Candidate edits to an antibody Fv against the minor tail protein of Burkholderia cepacia complex

The target is the minor tail protein from Burkholderia cepacia complex; the sequence shown may be one domain of it.

Target sequence: MTLKTSGLDFKRFYNDSKFWHEDTYNDDVLLHVDGRVLSPDADPSGVKDNAVVEIRSGWVDNIPADVAGGADGMSLKNYFLHWQKQQSTATLVVECPREYLEAVIAAVTATGGKVQGSGQ

Starting antibody, heavy and light variable domains: VH: EVQLVESGGSVVQPGRALRLSCAASGIALYKMDIYWVRQAPGKGLEWLGYIYNDDGDTYYADSVKGRFTISRDNSKNTLYLQMNSLRIEDTAVYYCAKQPNSFRPGENTPPVWGQGTTVTVSS VL: QSVLTQPRSVSGSPGQSVTISCTGTSSDVGNLLFVSWYQQHPGKAPKFMIYDTSKRASGVPDRFSGSKSGNTASLIISGLQAEDEADYYCSSLTNDLTLVFGGGTQLTVL

In silico complex, binder last:
């Protein structure tokens, strides 16, 4: 199944150092950019922001432990989807008086958020 | 090391079916884009089709579209070429092969080519 | 039949260099994408020599090199040896994700 995205989002993904450590690599990557196969000689940063990028194939190995649920490898399509989902999520640290802690947790949960570090 | 080994070639009559196997070792098959190629006696190389990594999308040459099907069994780490309605011109040595495609340096499964399996279609 | 054109044959003496060309002749392969080169000795399976235009496959001596300019890819073999006598094929990926092969070039080492 082909996954389509914008050139802007693909470049943000490709250049996101949280997703790409020095030993993270991909294999068998085939991309269409505006309907043409991207040459292996091409610099992906030269893709226009408004281009349509299709991820036709690709596999990623040595995935950083904290970005894709602990998976060691997955398809480039699924890796992009994990990255994309993370772009819609914000993480913050809240400091509040103890008497309001339950109310703060309830408000976060009521809006679809998750609370971490609540073992206190 | 990555290896690909074809099997299942035989002598068959026109109109019959035959299934070829490509057993992979050294890497999980679902990580690879793999293709089938054939070489008729005294002729050059002809690409037959691809199977993509992960979800296993397939793409075929016009010469075999509708007659040949590529499939994969990940539990056996084996690729298949199902050949239906065989014709005399399908007589060839059949190979599976992988070549790497990547935009990042310092990686990749090396290119590999199987030893081949011979299919003869004759009356 | 092939949309990639190779010379039918080339020859050279031991120690010399030869170049085998591979030219795209249709719009589908005019840019030559993911060019590979294969060596085939008689009765043997083809062997990868070069992939991605210029990357040597494992175990291939550095006297084999590849390049591309415009719609023509080249396999360059320097320091020719007797064992280099073989058929050589090129391949290119099309924009429709099909793979096409050249017709092959017979290299003779004299």

Nothing here has been measured in a laboratory: the structures are computed, and each effect is called from how favorably a model rates the predicted interface. Residues are numbered sequentially along each chain as shown.

1. The first candidate has alanine in place of heavy Lys31, in the first heavy-chain CDR loop. Predicted affinity is far lower than for the starting design, which remains the working design. Lys31 lies against target Trp59 and forms a salt bridge with target Asp61. With alanine, the model gives no reliable placement, so the new contacts cannot be read. A likely reason is that alanine is too short and has no charge to offer the acidic Asp61.

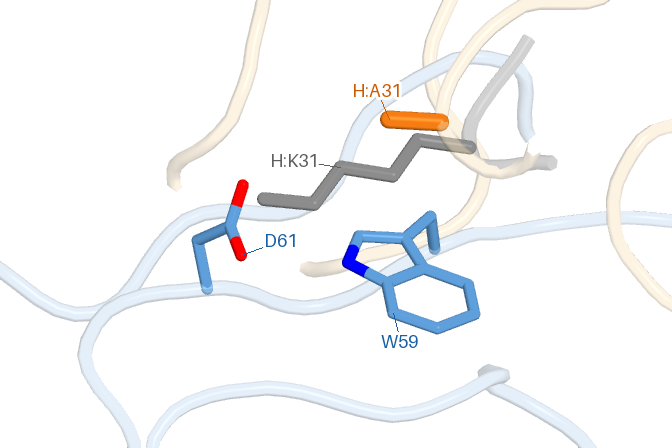
Heavy Lys31 (gray) and its alanine replacement (orange), laid onto the earlier pose, with target Trp59 and Asp61 in blue. Only one of the repeated predictions is pictured each time, with dashes for its possible hydrogen bonds; some don't hold up in repeat predictions, and the text doesn't count them.

2. The next candidate carries leucine in place of heavy Tyr30 and tryptophan in place of heavy Lys31, neighbors in the same loop. Its predicted affinity is far lower, and the working design stands. Before the edits, Tyr30 and Lys31 both rest against target Trp59, and Lys31 also pairs with target Asp61. Neither new side chain is placed with confidence. Tryptophan is large and aromatic but uncharged, so the lost charge pairing may again matter; the share due to leucine is unknown.

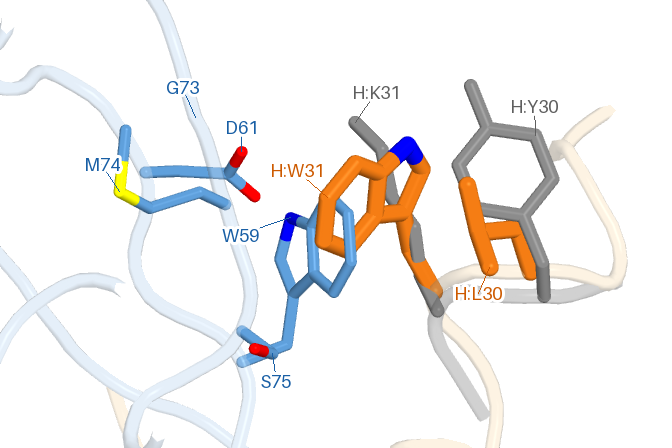
Leucine in place of heavy Tyr30 and tryptophan in place of heavy Lys31, laid onto the earlier pose, near target Trp59 and Asp61.

3. Here histidine stands in place of heavy Ser102, in the third heavy-chain CDR loop, and leucine in place of light Phe34, in the first light-chain CDR loop. Again predicted affinity is far lower and the working design is kept. The Ser102 side chain hydrogen-bonds to both the backbone and the side chain of target Asn26, while Phe34 sits against target Leu30 and Pro40. The model settles on no dependable pose for either replacement. Histidine's greater bulk at a spot filled by small serine is one possible cause, but the two edits cannot be separated.

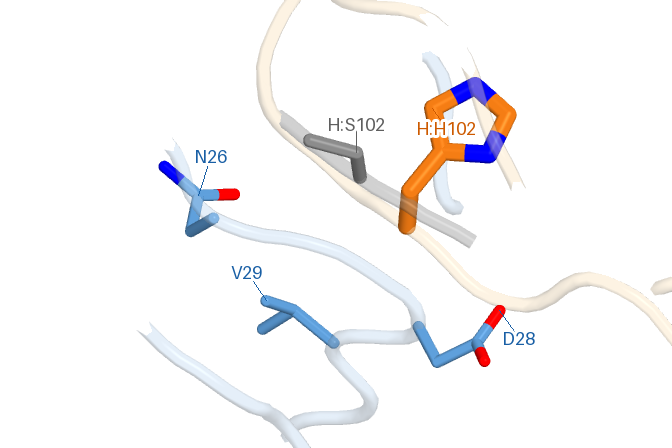
Histidine in place of heavy Ser102, near target Asn26, Asp28 and Val29.

4. This candidate has proline in place of heavy Tyr52 and isoleucine in place of heavy Asp57, both in the second heavy-chain CDR loop. Predicted affinity is lower, so neither edit is carried forward. Tyr52 had covered target Leu30 and Ser57; Pro52 only grazes target Arg56. Asp57 had hydrogen-bonded through its side chain to the backbone of target Met1, and Ile57 instead lies against Met1. Nearby, heavy Asn53 loses its packing on target Gly58, Asp54 its packing on Ser75, and Asp55 its hydrogen bond to the Met1 backbone. The loss of a broad aromatic ring at position 52 probably contributes.

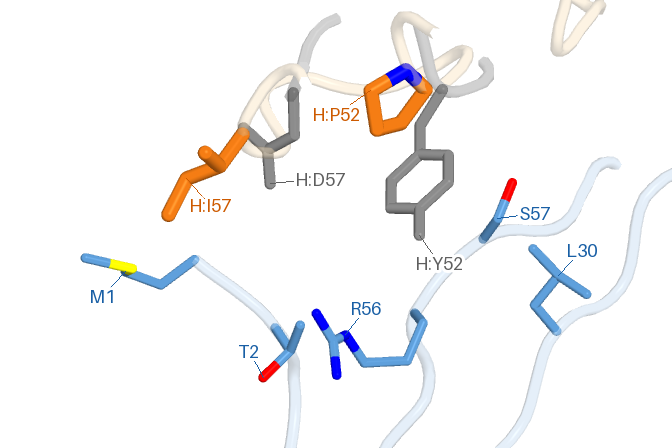
Proline in place of heavy Tyr52 and isoleucine in place of heavy Asp57, near target Met1, Leu30, Arg56 and Ser57.

5. Now serine replaces heavy Asp57 in the second CDR loop, and serine also replaces heavy Arg104 in the third. The result is lower predicted affinity, and the working design does not change. Asp57 bonds to the backbone of target Met1, as before, and Arg104 spreads over target Tyr14, Trp20 and Asn26. Neither serine is confidently placed. Serine is much smaller than arginine and would cover less of that surface, which may explain part of the drop; how much belongs to position 57 stays open.

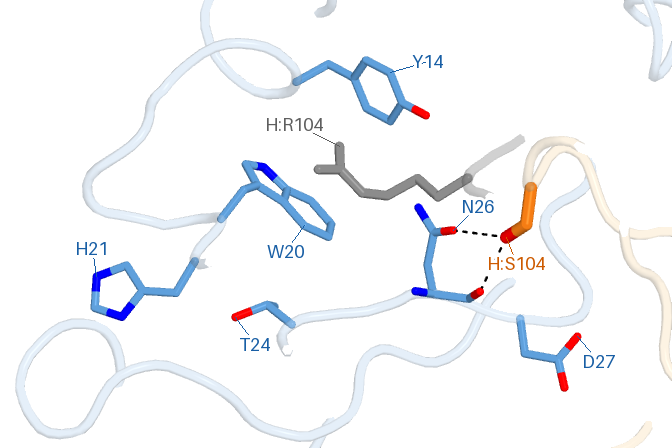
Serine in place of heavy Arg104, near target Tyr14, Trp20 and Asn26.

6. A single edit follows: serine in place of heavy Thr109, late in the third heavy-chain CDR loop. Predicted affinity is higher, and Ser109 joins the working design. Threonine had bonded to target Asp27 through both its backbone and its side chain; serine keeps the side-chain bond but not the backbone one. Elsewhere, heavy Asn53 gains a hydrogen bond to the backbone of target Asp28 and packing on Ser57, light Leu93 reaches target Leu30, and heavy Asp57 gives up its bond to Met1. Serine keeps the hydroxyl in a smaller side chain, which may ease the fit, though these mixed changes do not prove it.

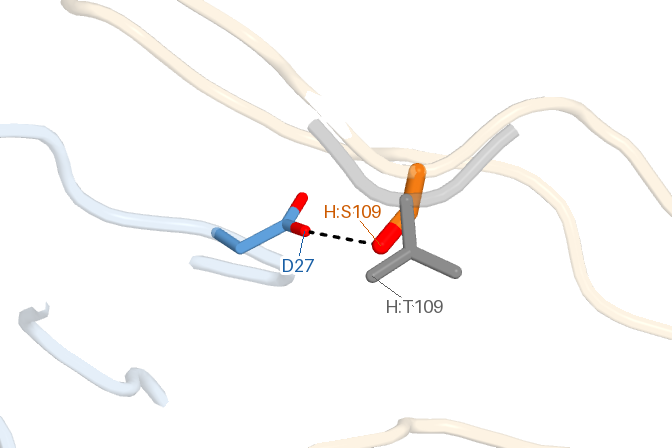
Serine in place of heavy Thr109, beside target Asp27.

7. Two edits come next: asparagine in place of heavy Asp33, in the first CDR loop, and histidine in place of heavy Asn101, in the third. Together they give higher predicted affinity, and both are carried forward. Asp33 had placed a negative charge close to target Asp28, also negative. Asn33 still touches Asp28 and still hydrogen-bonds to target Ser57, and its side chain now bonds to the Asp28 backbone as well. His101 keeps the contacts Asn101 had with target Asp28, Val29 and Leu30. Relief of the charge repulsion is a reasonable inference, but histidine's share is not isolated.

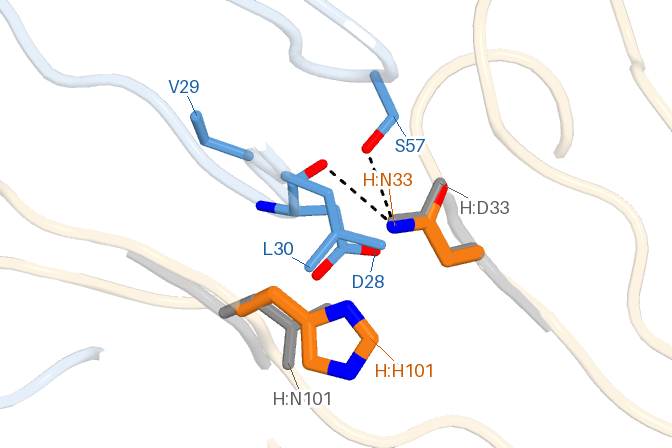
Asparagine in place of heavy Asp33 and histidine in place of heavy Asn101, near target Asp28, Val29, Leu30 and Ser57.

8. In this candidate phenylalanine takes the place of heavy Tyr52, and proline the place of light Ala57, in the second light-chain CDR loop. Predicted affinity is higher, and the working design now includes both. Phe52 covers target Leu30 and Ser57 just as Tyr52 did. Light position 57 has no lasting contact with the target before or after. In the third heavy-chain loop, the His101 backbone gains a hydrogen bond to target Asp27, and Asn108 comes to rest against the same residue. The aromatic ring appears to be what position 52 needs, with the hydroxyl dispensable; the contacts do not show which edit brings the gain.

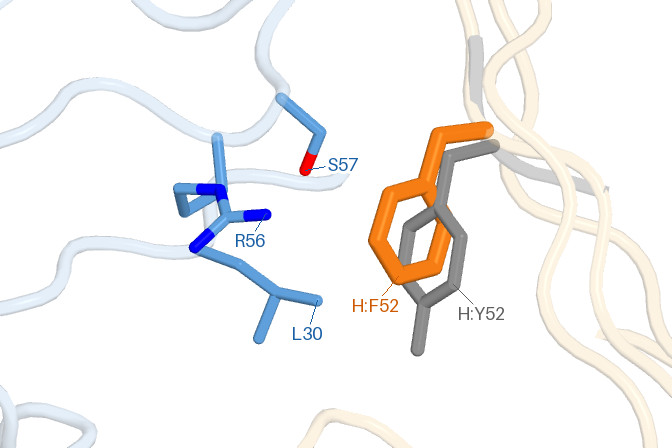
Phenylalanine in place of heavy Tyr52, near target Leu30, Arg56 and Ser57.

9. This one puts serine in place of heavy Phe52 and arginine in place of heavy Ser109. Predicted affinity is lower, and the working design is retained. Ser52 merely brushes target Ser57, leaving Leu30 uncovered by this side chain. Arg109 does find partners: it lies against target Tyr25 and Asp27 and forms salt bridges with Asp27 and Asp61. Heavy Lys98 also pairs with Asp27, but Asn53 loses its bond to the Asp28 backbone. The new charge pairs evidently do not make up for the other changes, perhaps because small, polar serine cannot replace the ring at position 52.

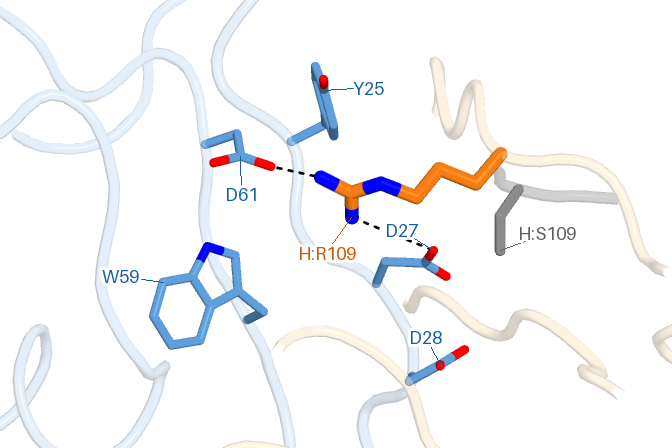
Arginine in place of heavy Ser109, near target Tyr25, Asp27 and Asp61.

10. Serine in place of heavy Pro100 and valine in place of heavy Pro110, both in the third CDR loop, make up this candidate. Predicted affinity is higher, so both edits enter the working design. Pro100 had only skimmed target Asp27 and Asp28, whereas the Ser100 side chain hydrogen-bonds to Asp27. Val110 makes slight contact with Asp27, where Pro110 made none that lasted. Heavy Lys98 adds a salt bridge with Asp27, and the Phe103 backbone bonds to target Asn26, while heavy Tyr59 loses its bond to target Arg56. The added pairing of opposite charges at Lys98 may help; the edits' separate effects are unknown.

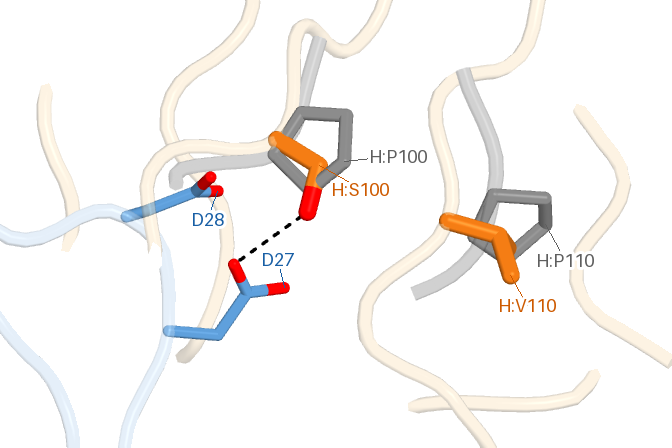
Serine in place of heavy Pro100 and valine in place of heavy Pro110, near target Asp27 and Asp28.

11. The edits here are serine in place of heavy Phe52 and leucine in place of light Phe34. Predicted affinity is lower, and the working design holds. Ser52 again only brushes target Ser57. By this stage Phe34 touches target Leu30, Val37, Leu38, Ser39 and Pro40; Leu34 keeps only Pro40. Light Leu97 also pulls away from target His32 and Val37, although heavy Tyr59 recovers its bond to Arg56. Both edits remove an aromatic ring, and the smaller side chains probably cover too little of the target, but the loss cannot be divided between them.

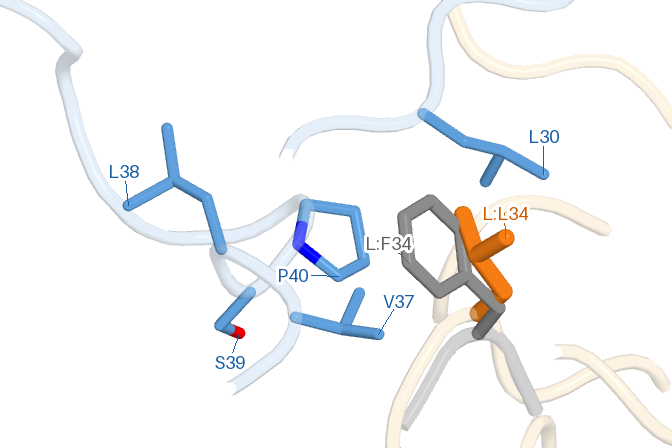
Leucine in place of light Phe34, near target Leu30, Val37, Leu38, Ser39 and Pro40.

12. A lone edit places alanine in place of heavy Ser100. Predicted affinity is essentially unchanged, and the working design keeps serine. Ala100 cannot make the side-chain hydrogen bond to target Asp27 and only skims Asp28. The His101 backbone also loses its bond to Asp27, though His101 now lies against Asp28. The serine hydroxyl therefore seems to add little, despite the bond it forms in the model.

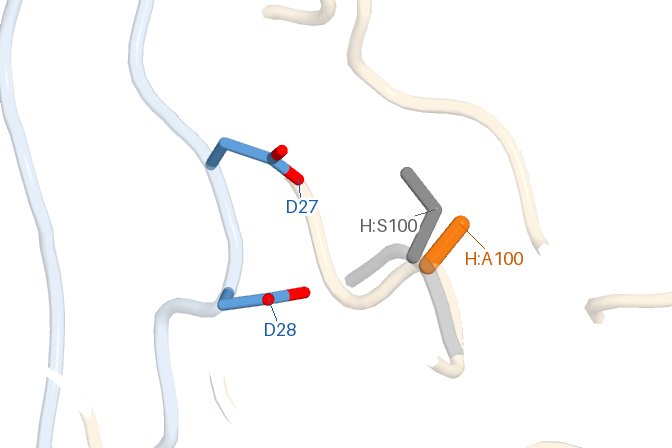
Alanine in place of heavy Ser100, near target Asp27 and Asp28.

13. Arginine in place of heavy Asn53 and tyrosine in place of heavy Ser109 come together here. Predicted affinity is far lower, and neither is kept. The Asn53 side chain bonds to the backbone of target Asp28 and Gly58; Arg53 trades this for a salt bridge with Asp28 and packing on Trp59. Tyr109 rests on target Asp27 and Asp61 and hydrogen-bonds to Asp61. Meanwhile heavy Asn33 loses its side-chain bond to the Asp28 backbone, and Asp54 its bond to target Ser75. Both new side chains are much larger, and their bulk may disturb these neighbors.

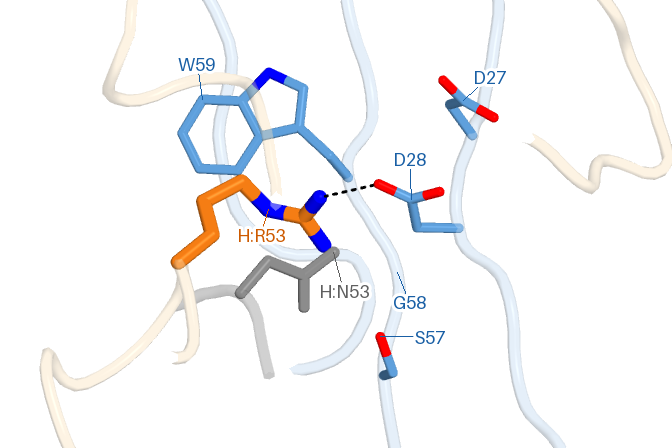
Arginine in place of heavy Asn53, near target Asp28, Gly58 and Trp59.

14. The last candidate has glycine in place of heavy Arg104 and serine in place of heavy Gly106. Predicted affinity is lower, and the working design is unchanged. Arg104 covers target Tyr14 and Trp20, its side chain bonds to the backbone of His21 and Thr24, and its own backbone bonds to Asn26. Gly104 just grazes Tyr14. Ser106 touches Tyr25 as lightly as Gly106 did. Heavy Asn53 also loses its bond to the Asp28 backbone. Glycine has no side chain to cover this surface, a likely factor, though the edits were not tested apart.

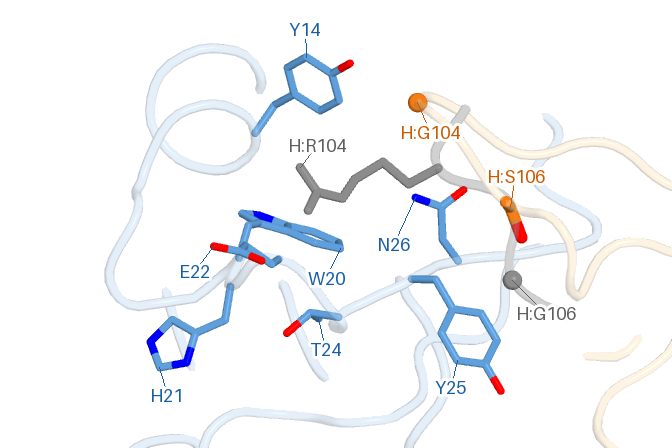
Glycine in place of heavy Arg104 and serine in place of heavy Gly106, near target Tyr14, Trp20, His21, Thr24 and Tyr25.

The best design overall is the one reached at candidate 10. Its predicted affinity is far higher than that of the starting antibody. It carries heavy Asn33, Phe52, Ser100, His101, Ser109 and Val110, and light Pro57.

Final antibody, heavy and light variable domains: VH: EVQLVESGGSVVQPGRALRLSCAASGIALYKMNIYWVRQAPGKGLEWLGYIFNDDGDTYYADSVKGRFTISRDNSKNTLYLQMNSLRIEDTAVYYCAKQSHSFRPGENSVPVWGQGTTVTVSS VL: QSVLTQPRSVSGSPGQSVTISCTGTSSDVGNLLFVSWYQQHPGKAPKFMIYDTSKRPSGVPDRFSGSKSGNTASLIISGLQAEDEADYYCSSLTNDLTLVFGGGTQLTVL

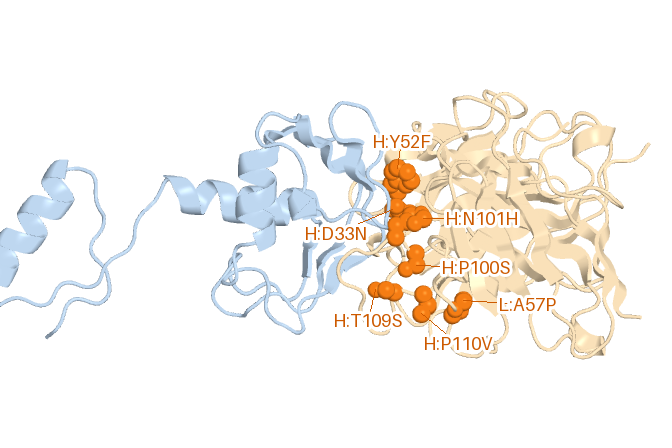
The whole final complex, target in pale blue and antibody in pale orange, with the side chains that differ from the start as orange spheres.

What does this target want from a binder? The predictions favor a positive side chain at heavy 31, between target Trp59 and Asp61; alanine alone is costly there. They favor an aromatic ring at heavy 52, over Leu30 and Ser57, and probably another at light 34, against Leu30 and Pro40, although every replacement at these positions came with a second edit. Heavy 104 appears to need arginine's reach across Tyr14 and Trp20, since serine and glycine both accompany losses.

Near acidic Asp27 and Asp28, the predictions favor a neutral, polar side chain at heavy 33 over an acidic one, with Lys98 supplying positive charge. Small serine suits heavy 109: it improves on threonine by itself, while arginine and tyrosine appear only in weaker candidates. Asparagine looks preferable to arginine at heavy 53, and serine to histidine at heavy 102, both with the doubt that paired edits bring. Heavy 100 accepts serine or alanine equally.

The things to avoid are losing the charge at heavy 31, trading aromatic rings for small side chains, and assuming that a new salt bridge or hydrogen bond must raise predicted affinity. Several candidates gained such contacts and still fared worse.